# Tuning a nanobody against diadenosine tetraphosphate hydrolase

The surface of diadenosine tetraphosphate hydrolase covered by this nanobody was made mostly of loops, together with part of a helix near the N-terminus and a few strand residues. It offered mixed chemistry, with leucines, isoleucines and prolines among histidines, threonines and charged side chains.

Target sequence: MATLFTKIIEGEIPGRFVWSDETCVAFLTIEPLTDGHTMVVPRAEIEQWTDADEQTWTHLQRVAGTIGRAQQAEWEAPRVGMLLEGFLVPHLHIHTWPAFSPDDFDPHAPMRDVTDERFDESAERLRSRLRADGHGDHVPGPGPLPA

Starting nanobody: QVQLQESGGGLVQAGGSLTLSCAVSGLNLSIYLIGWFRQAPGKEREFVAAINWFDGKTYYTDSVKGRFTISRDNAKNTVFLQMNSLKPEDTAVYYCAAGGVLSMGHYGDEGSYKYWGQGTQVTVSS

All structures and outcomes here are computational predictions, and none comes from a binding assay. Residues are numbered sequentially along each chain, without an antibody numbering scheme.

At the start, the nanobody's CDR1 loop lay against target L4 and I30, while CDR2 reached T3, L4, K7 and L88. CDR3 covered a broad area that included target E31, M39, V89, H95 and H108. Each candidate was made from the best design so far, called the parent, and compared with it.

## 1. N52A/M104L

The first candidate, N52A/M104L, ranked about level with the parent, which stayed in place. In CDR2, alanine gave up the hydrogen bond from N52 to the backbone of target L88. In CDR3, leucine kept methionine's contacts with target L33, H95 and P107 but lost L83 and W97. Binder F54 also slipped off target T3 and K7. The contacts alone did not explain why these losses cost so little.

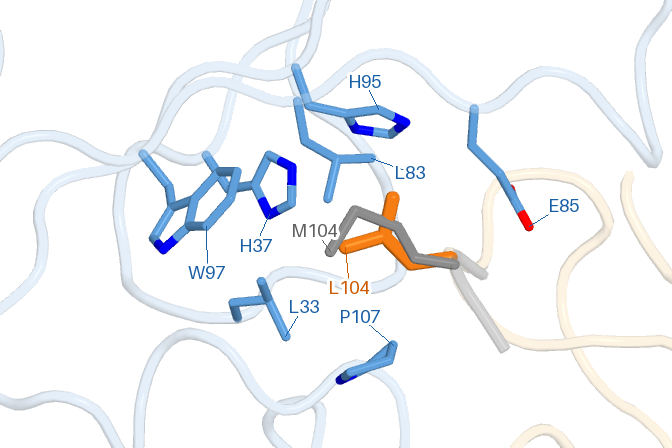
M104L, with the old side chain in gray, the new one in orange and target residues, including L33, H95 and P107, in blue. Each close-up shows one of several predicted models, with close polar atoms joined by dashes; the text goes by what most predictions agree on, which may be fewer bonds.

## 2. D109E/G111E

With D109E/G111E in CDR3, the ranking hardly moved, and neither mutation was kept. Binder D109 had rested against target H108, and glutamate preserved that contact while adding a hydrogen bond. Binder E111, replacing a glycine that only grazed the target, met H108 and formed a backbone hydrogen bond with R112. These additions brought no net predicted benefit.

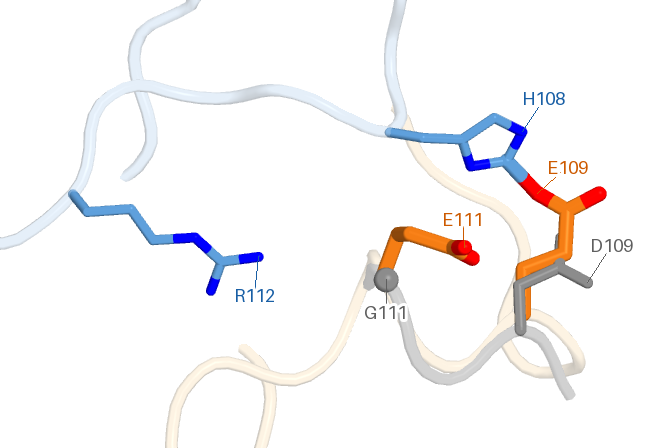
D109E and G111E beside target H108 and R112.

## 3. F54W/G100I

The model judged F54W/G100I less likely to bind. In the parent, F54 lay against target T3, L4 and K7, and the backbone of G100 hydrogen-bonded to target E31. The candidate could not be placed reliably, so its new contacts were unknown. Both mutations added bulk, and either might have disturbed the fit.

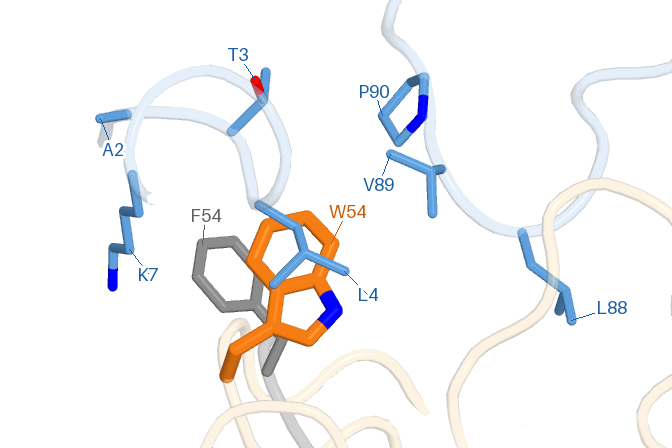
F54W with target residues including T3, L4, K7 and L88.

## 4. F54H

On its own, F54H ranked lower than the parent. Phenylalanine had offered a nonpolar face to target L4 and the carbon portions of T3 and K7. Histidine keeps a ring but is smaller and more polar, which plausibly suited this patch less well. No dependable pose emerged to confirm that reading.

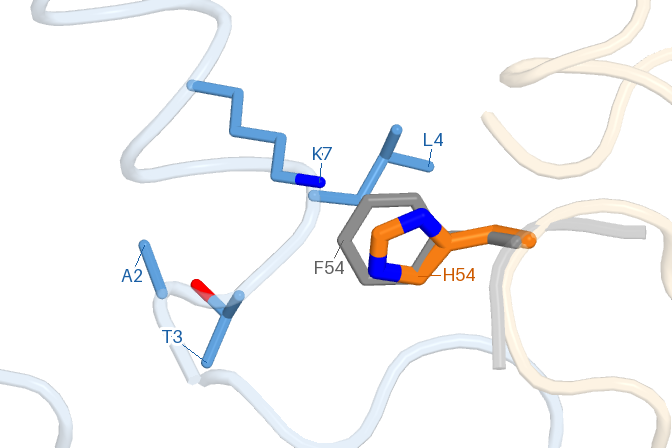
F54H near target A2, T3, L4 and K7.

## 5. Y59L/V101W

Pairing Y59L with V101W gave a candidate that ranked far lower. Binder Y59 had only brushed target L88, while V101 sat against target V89. Tryptophan may have been too large for a spot that accommodated valine, but the new binding geometry was uncertain, and losing the tyrosine could also have mattered.

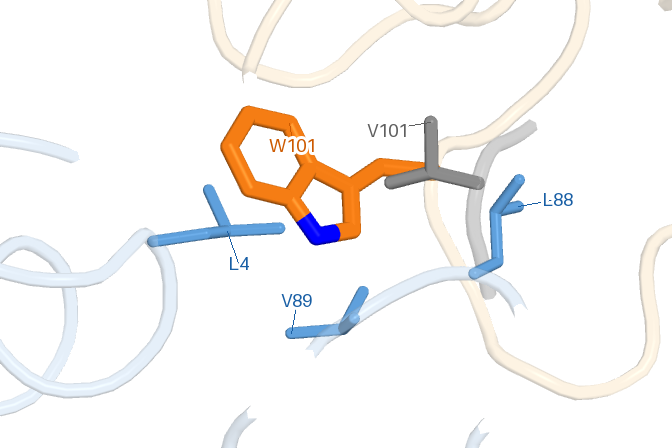
V101W with target L4, L88 and V89.

## 6. S30G/D109Y

S30G/D109Y came out less likely to bind, by the model. Binder S30 had been at the edge of target L4 and I13, and D109 had leaned on target H108. Glycine can loosen a loop, and tyrosine replaces a small acid with a large neutral ring. Without a trustworthy pose, neither change could be singled out.

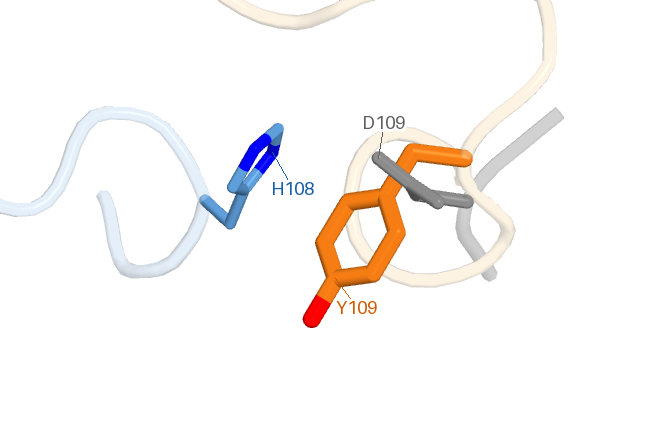
D109Y next to target H108.

## 7. I31L/G111E

I31L/G111E ranked far higher and became the parent. Binder I31 had touched target L4 and I30, and leucine, which branches farther from the backbone, reached I13 as well. Binder E111 again met target H108 and made a backbone hydrogen bond with R112. Elsewhere, binder L102 gained target E31, and M104 lost target P107.

Because G111E had brought no gain alongside D109E, a better fit of leucine in this hydrophobic patch is a tempting explanation. Neither mutation was tested alone, however, so the credit belongs to the pair.

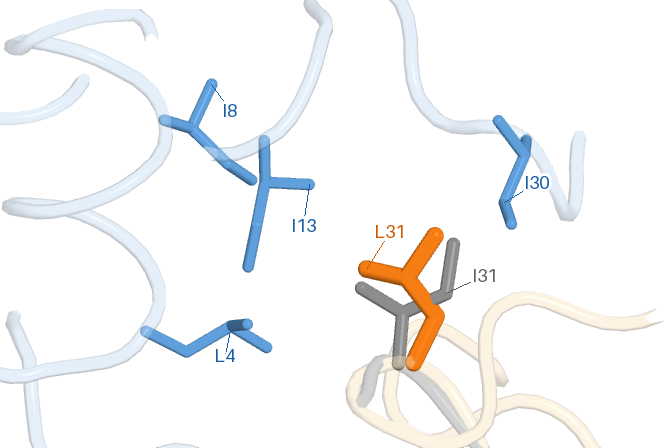
I31L among target L4, I8, I13 and I30.

## 8. N28Y/F54M

Against the new parent, N28Y/F54M ranked far lower. Binder N28 had made only glancing contact with target I13 and P14, whereas F54 still covered target T3, L4 and K7. The model found no convincing placement for the candidate. Flexible methionine may have been a poor substitute for a flat ring, although the added tyrosine could share the blame.

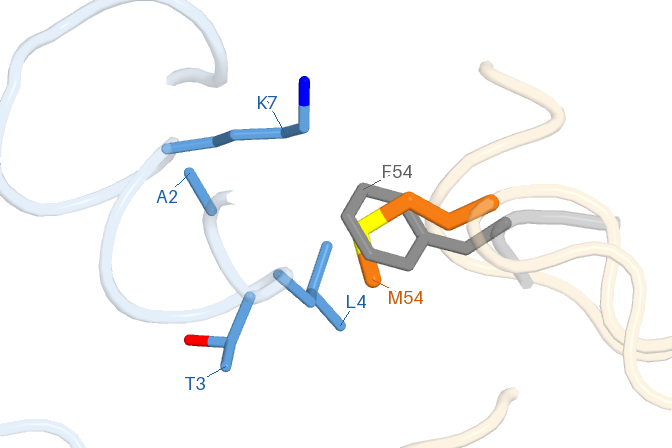
F54M alongside target A2, T3, L4 and K7.

## 9. G105P

The single mutation G105P left the nanobody less likely to bind in the model. Like glycine, proline scarcely met the target, but its neighbors rearranged. Binder M104 traded target L33 and L83 for L88, and L102 lost target E31. A new hydrogen bond from binder S103 to E31 and a contact between F54 and target I13 did not compensate. Proline's restricted backbone may have bent CDR3 into a less suitable shape.

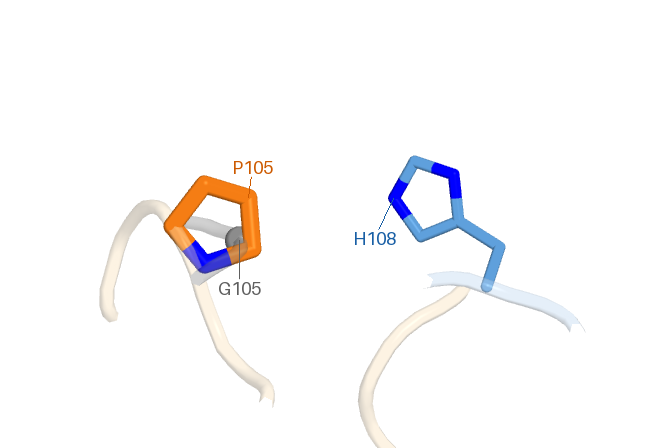
G105P near target H108, with the old binder laid onto the new pose.

## 10. G100I/K114Y

G100I/K114Y ranked below the parent, in which binder K114 formed a salt bridge with target E31. Tyrosine instead lay against target R112 and hydrogen-bonded to D113. Isoleucine pressed on target I30 and E31 where glycine had made little contact, while binder L31 lost I30 and L102 lost E31. Both the missing charge pair and crowding at position 100 were plausible causes.

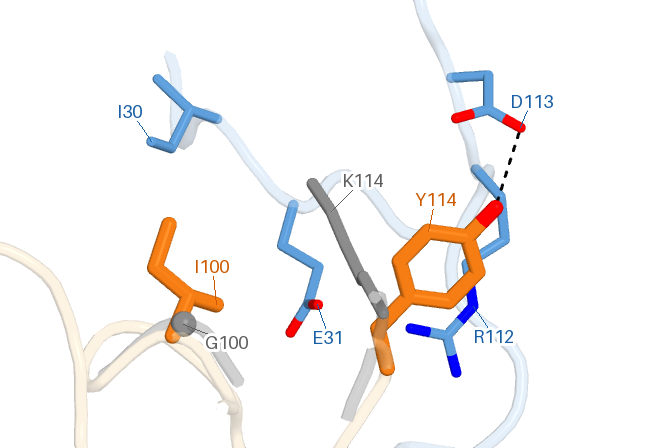
G100I and K114Y with target I30, E31, R112 and D113.

## 11. Y32K/F54I

By the model, Y32K/F54I was far less likely to bind. It removed one aromatic ring from the fringe of target I30 and E31 and another from the patch of T3, L4 and K7. The resulting pose was too uncertain to interpret. The drop fitted a preference for phenylalanine at binder position 54, without separating that from the effect of the lysine.

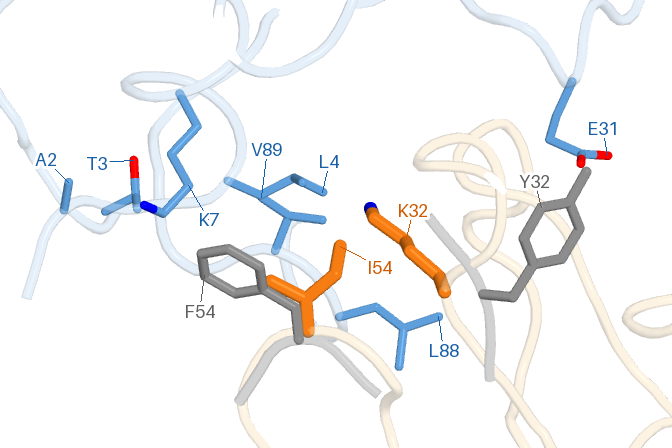
Y32K and F54I near target L4, K7, E31 and L88, with the variant laid onto the earlier design's pose.

## 12. Y32N

Y32N alone ranked far lower. The parent's tyrosine had only skimmed target I30 and E31, and asparagine made no lasting contact. Binder L102 and M104 even picked up target I30 and P107, respectively, so the contacts did not account for the size of the fall. The ring may have helped to support the nanobody's own loops.

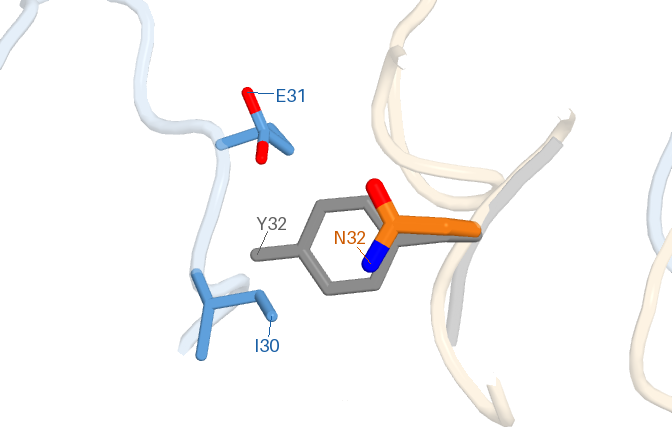
Y32N beside target I30 and E31.

## 13. L102W/G105F

The CDR3 pair L102W/G105F ranked lower than the parent. Tryptophan retained leucine's contacts with target F5, T29 and M39, lost E31, and added I8, F27 and I30. Phenylalanine settled against target P107 and H108, which glycine had hardly reached. Touching more of the target did not help, perhaps because fitting the large rings strained the loop.

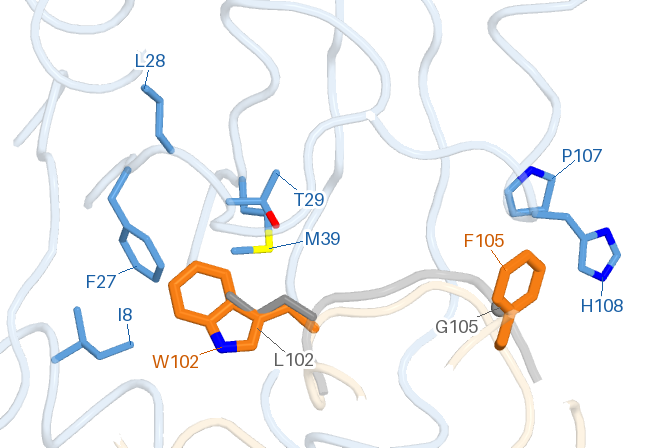
L102W and G105F with target residues including F27, T29, M39, P107 and H108.

## 14. D109P/S112E

With D109P/S112E, binding was predicted to be less likely. In this parent, D109 both touched and hydrogen-bonded to target H108. Proline largely withdrew from the histidine, and binder E112 took over both interactions, which serine had not made. Binder E111 also lost H108, and L102 lost target E31. The relocated acid may have been an imperfect replacement, or proline may have distorted the loop.

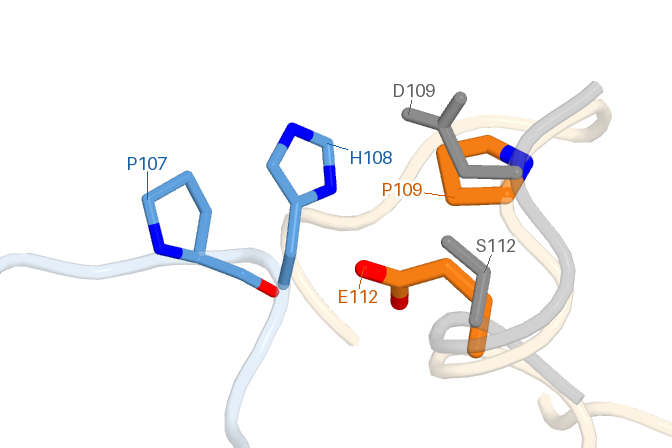
D109P and S112E near target P107 and H108.

## 15. S30D/M104L

S30D/M104L ranked higher, and both mutations were carried forward. Aspartate, like serine, only grazed target L4 and I13. Leucine kept target L33 and H95 while exchanging L83 and W97 for P107, and binder L31 lost target I30. These contacts offered no clear reason for the gain. M104L had been neutral when paired with N52A, which left each mutation's share unresolved.

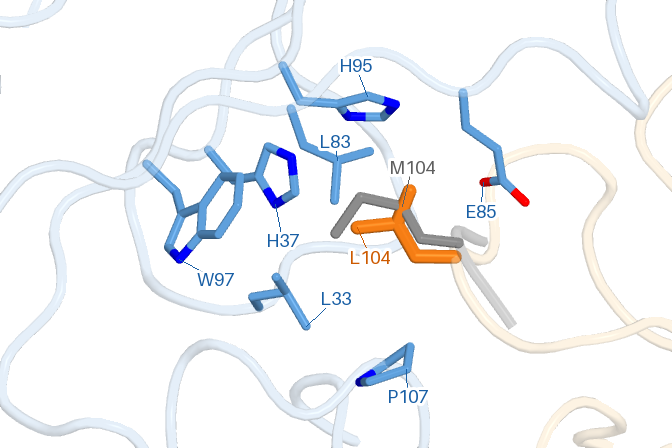
M104L among target residues including L33, L83, H95, W97 and P107.

## 16. L102D

L102D made the nanobody more likely to bind, by the model, and this candidate became the parent. Leucine had touched target F5, E31 and M39. Aspartate kept M39, nestled against T29, and hydrogen-bonded to both T29 and the backbone of I30. CDR1 gained contacts too, with binder D30 meeting target I13, and binder L31 and Y32 meeting target I30.

A site occupied by leucine can still contain polar groups. A short carboxylate probably satisfied them in a way that neither leucine nor tryptophan could.

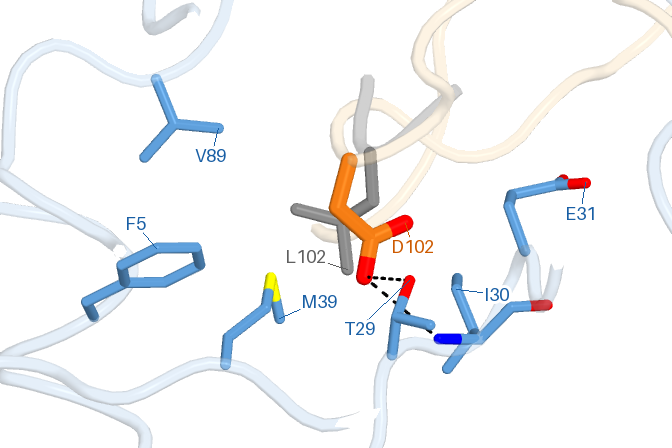
L102D with target residues including F5, T29, I30 and M39.

## 17. L33N

The binder's CDR1 mutation L33N ranked far lower. Both leucine and asparagine made only marginal contact with target L88, so the interface did not explain the result. Leucine may have served in the nanobody's own packing, where a polar amide would be a poor replacement.

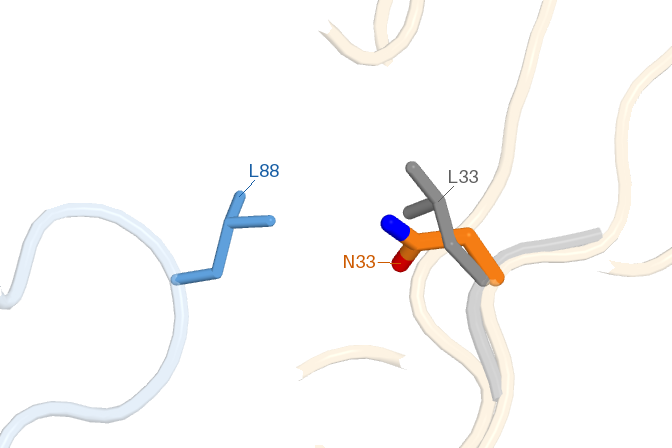
Binder mutation L33N near target L88.

## 18. L104N

L104N ranked lower than the parent, whose leucine lay among target L33, L83, E85, H95 and P107. Asparagine held on to L83, E85 and H95 and added a hydrogen bond to H95, but lost L33 and P107. Since both methionine and leucine had served here, nonpolar packing seemed to be worth more than the new bond.

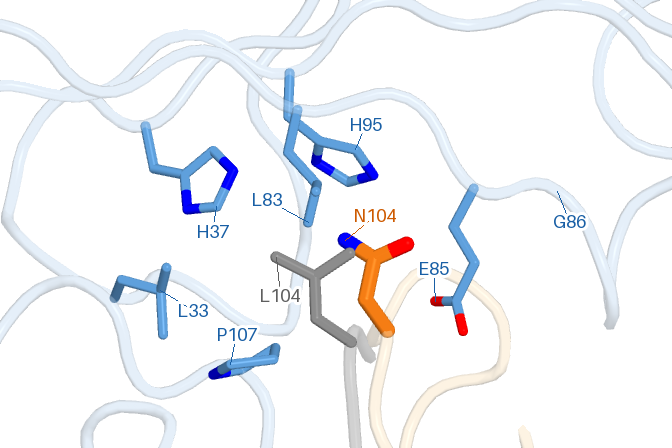
L104N among target residues including L33, L83, E85, H95 and P107.

## The final design and what the target favors

The best design was candidate 16, which carried S30D/I31L/L102D/M104L/G111E. It ranked far higher than the starting nanobody, and its interface was predicted with confidence.

Final sequence: QVQLQESGGGLVQAGGSLTLSCAVSGLNLDLYLIGWFRQAPGKEREFVAAINWFDGKTYYTDSVKGRFTISRDNAKNTVFLQMNSLKPEDTAVYYCAAGGVDSLGHYGDEESYKYWGQGTQVTVSS

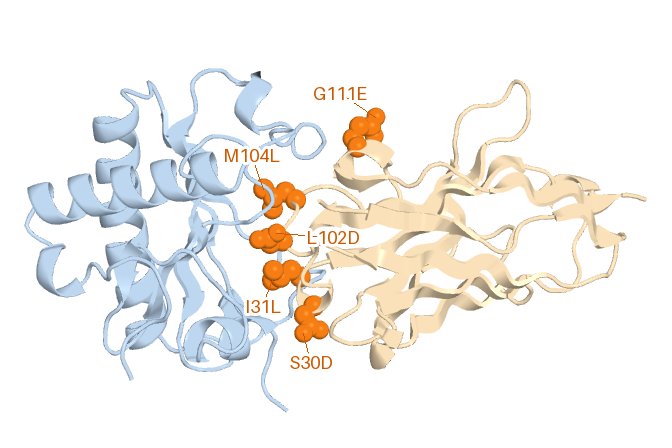
The whole final complex, with the target in pale blue, the binder in pale orange and the side chains that differ from the start as orange spheres.

The predictions favor nonpolar side chains of the right shape on the target's hydrophobic patches. Binder L31 covered target L4, I13 and I30, while binder V101 met target V89 and L104 sat among target L33, L83, H95 and P107. Against target T3, L4 and K7, the preferred residue was F54, and every candidate that replaced it ranked lower.

They also favor charged residues that have a specific partner. The clearest case was binder D102, hydrogen-bonded to target T29 and the I30 backbone. Binder D109 and E111 at target H108, and the salt bridge from K114 to target E31, fitted the same pattern, though these positions were only changed in pairs.

Finally, the predictions argue against polar replacements at binder positions 32, 33 and 104, even though Y32 and L33 touched the target only lightly when they were mutated. They also discourage adding proline or bulky hydrophobic side chains to CDR3, since every candidate that did so ranked lower, even when it gained contacts.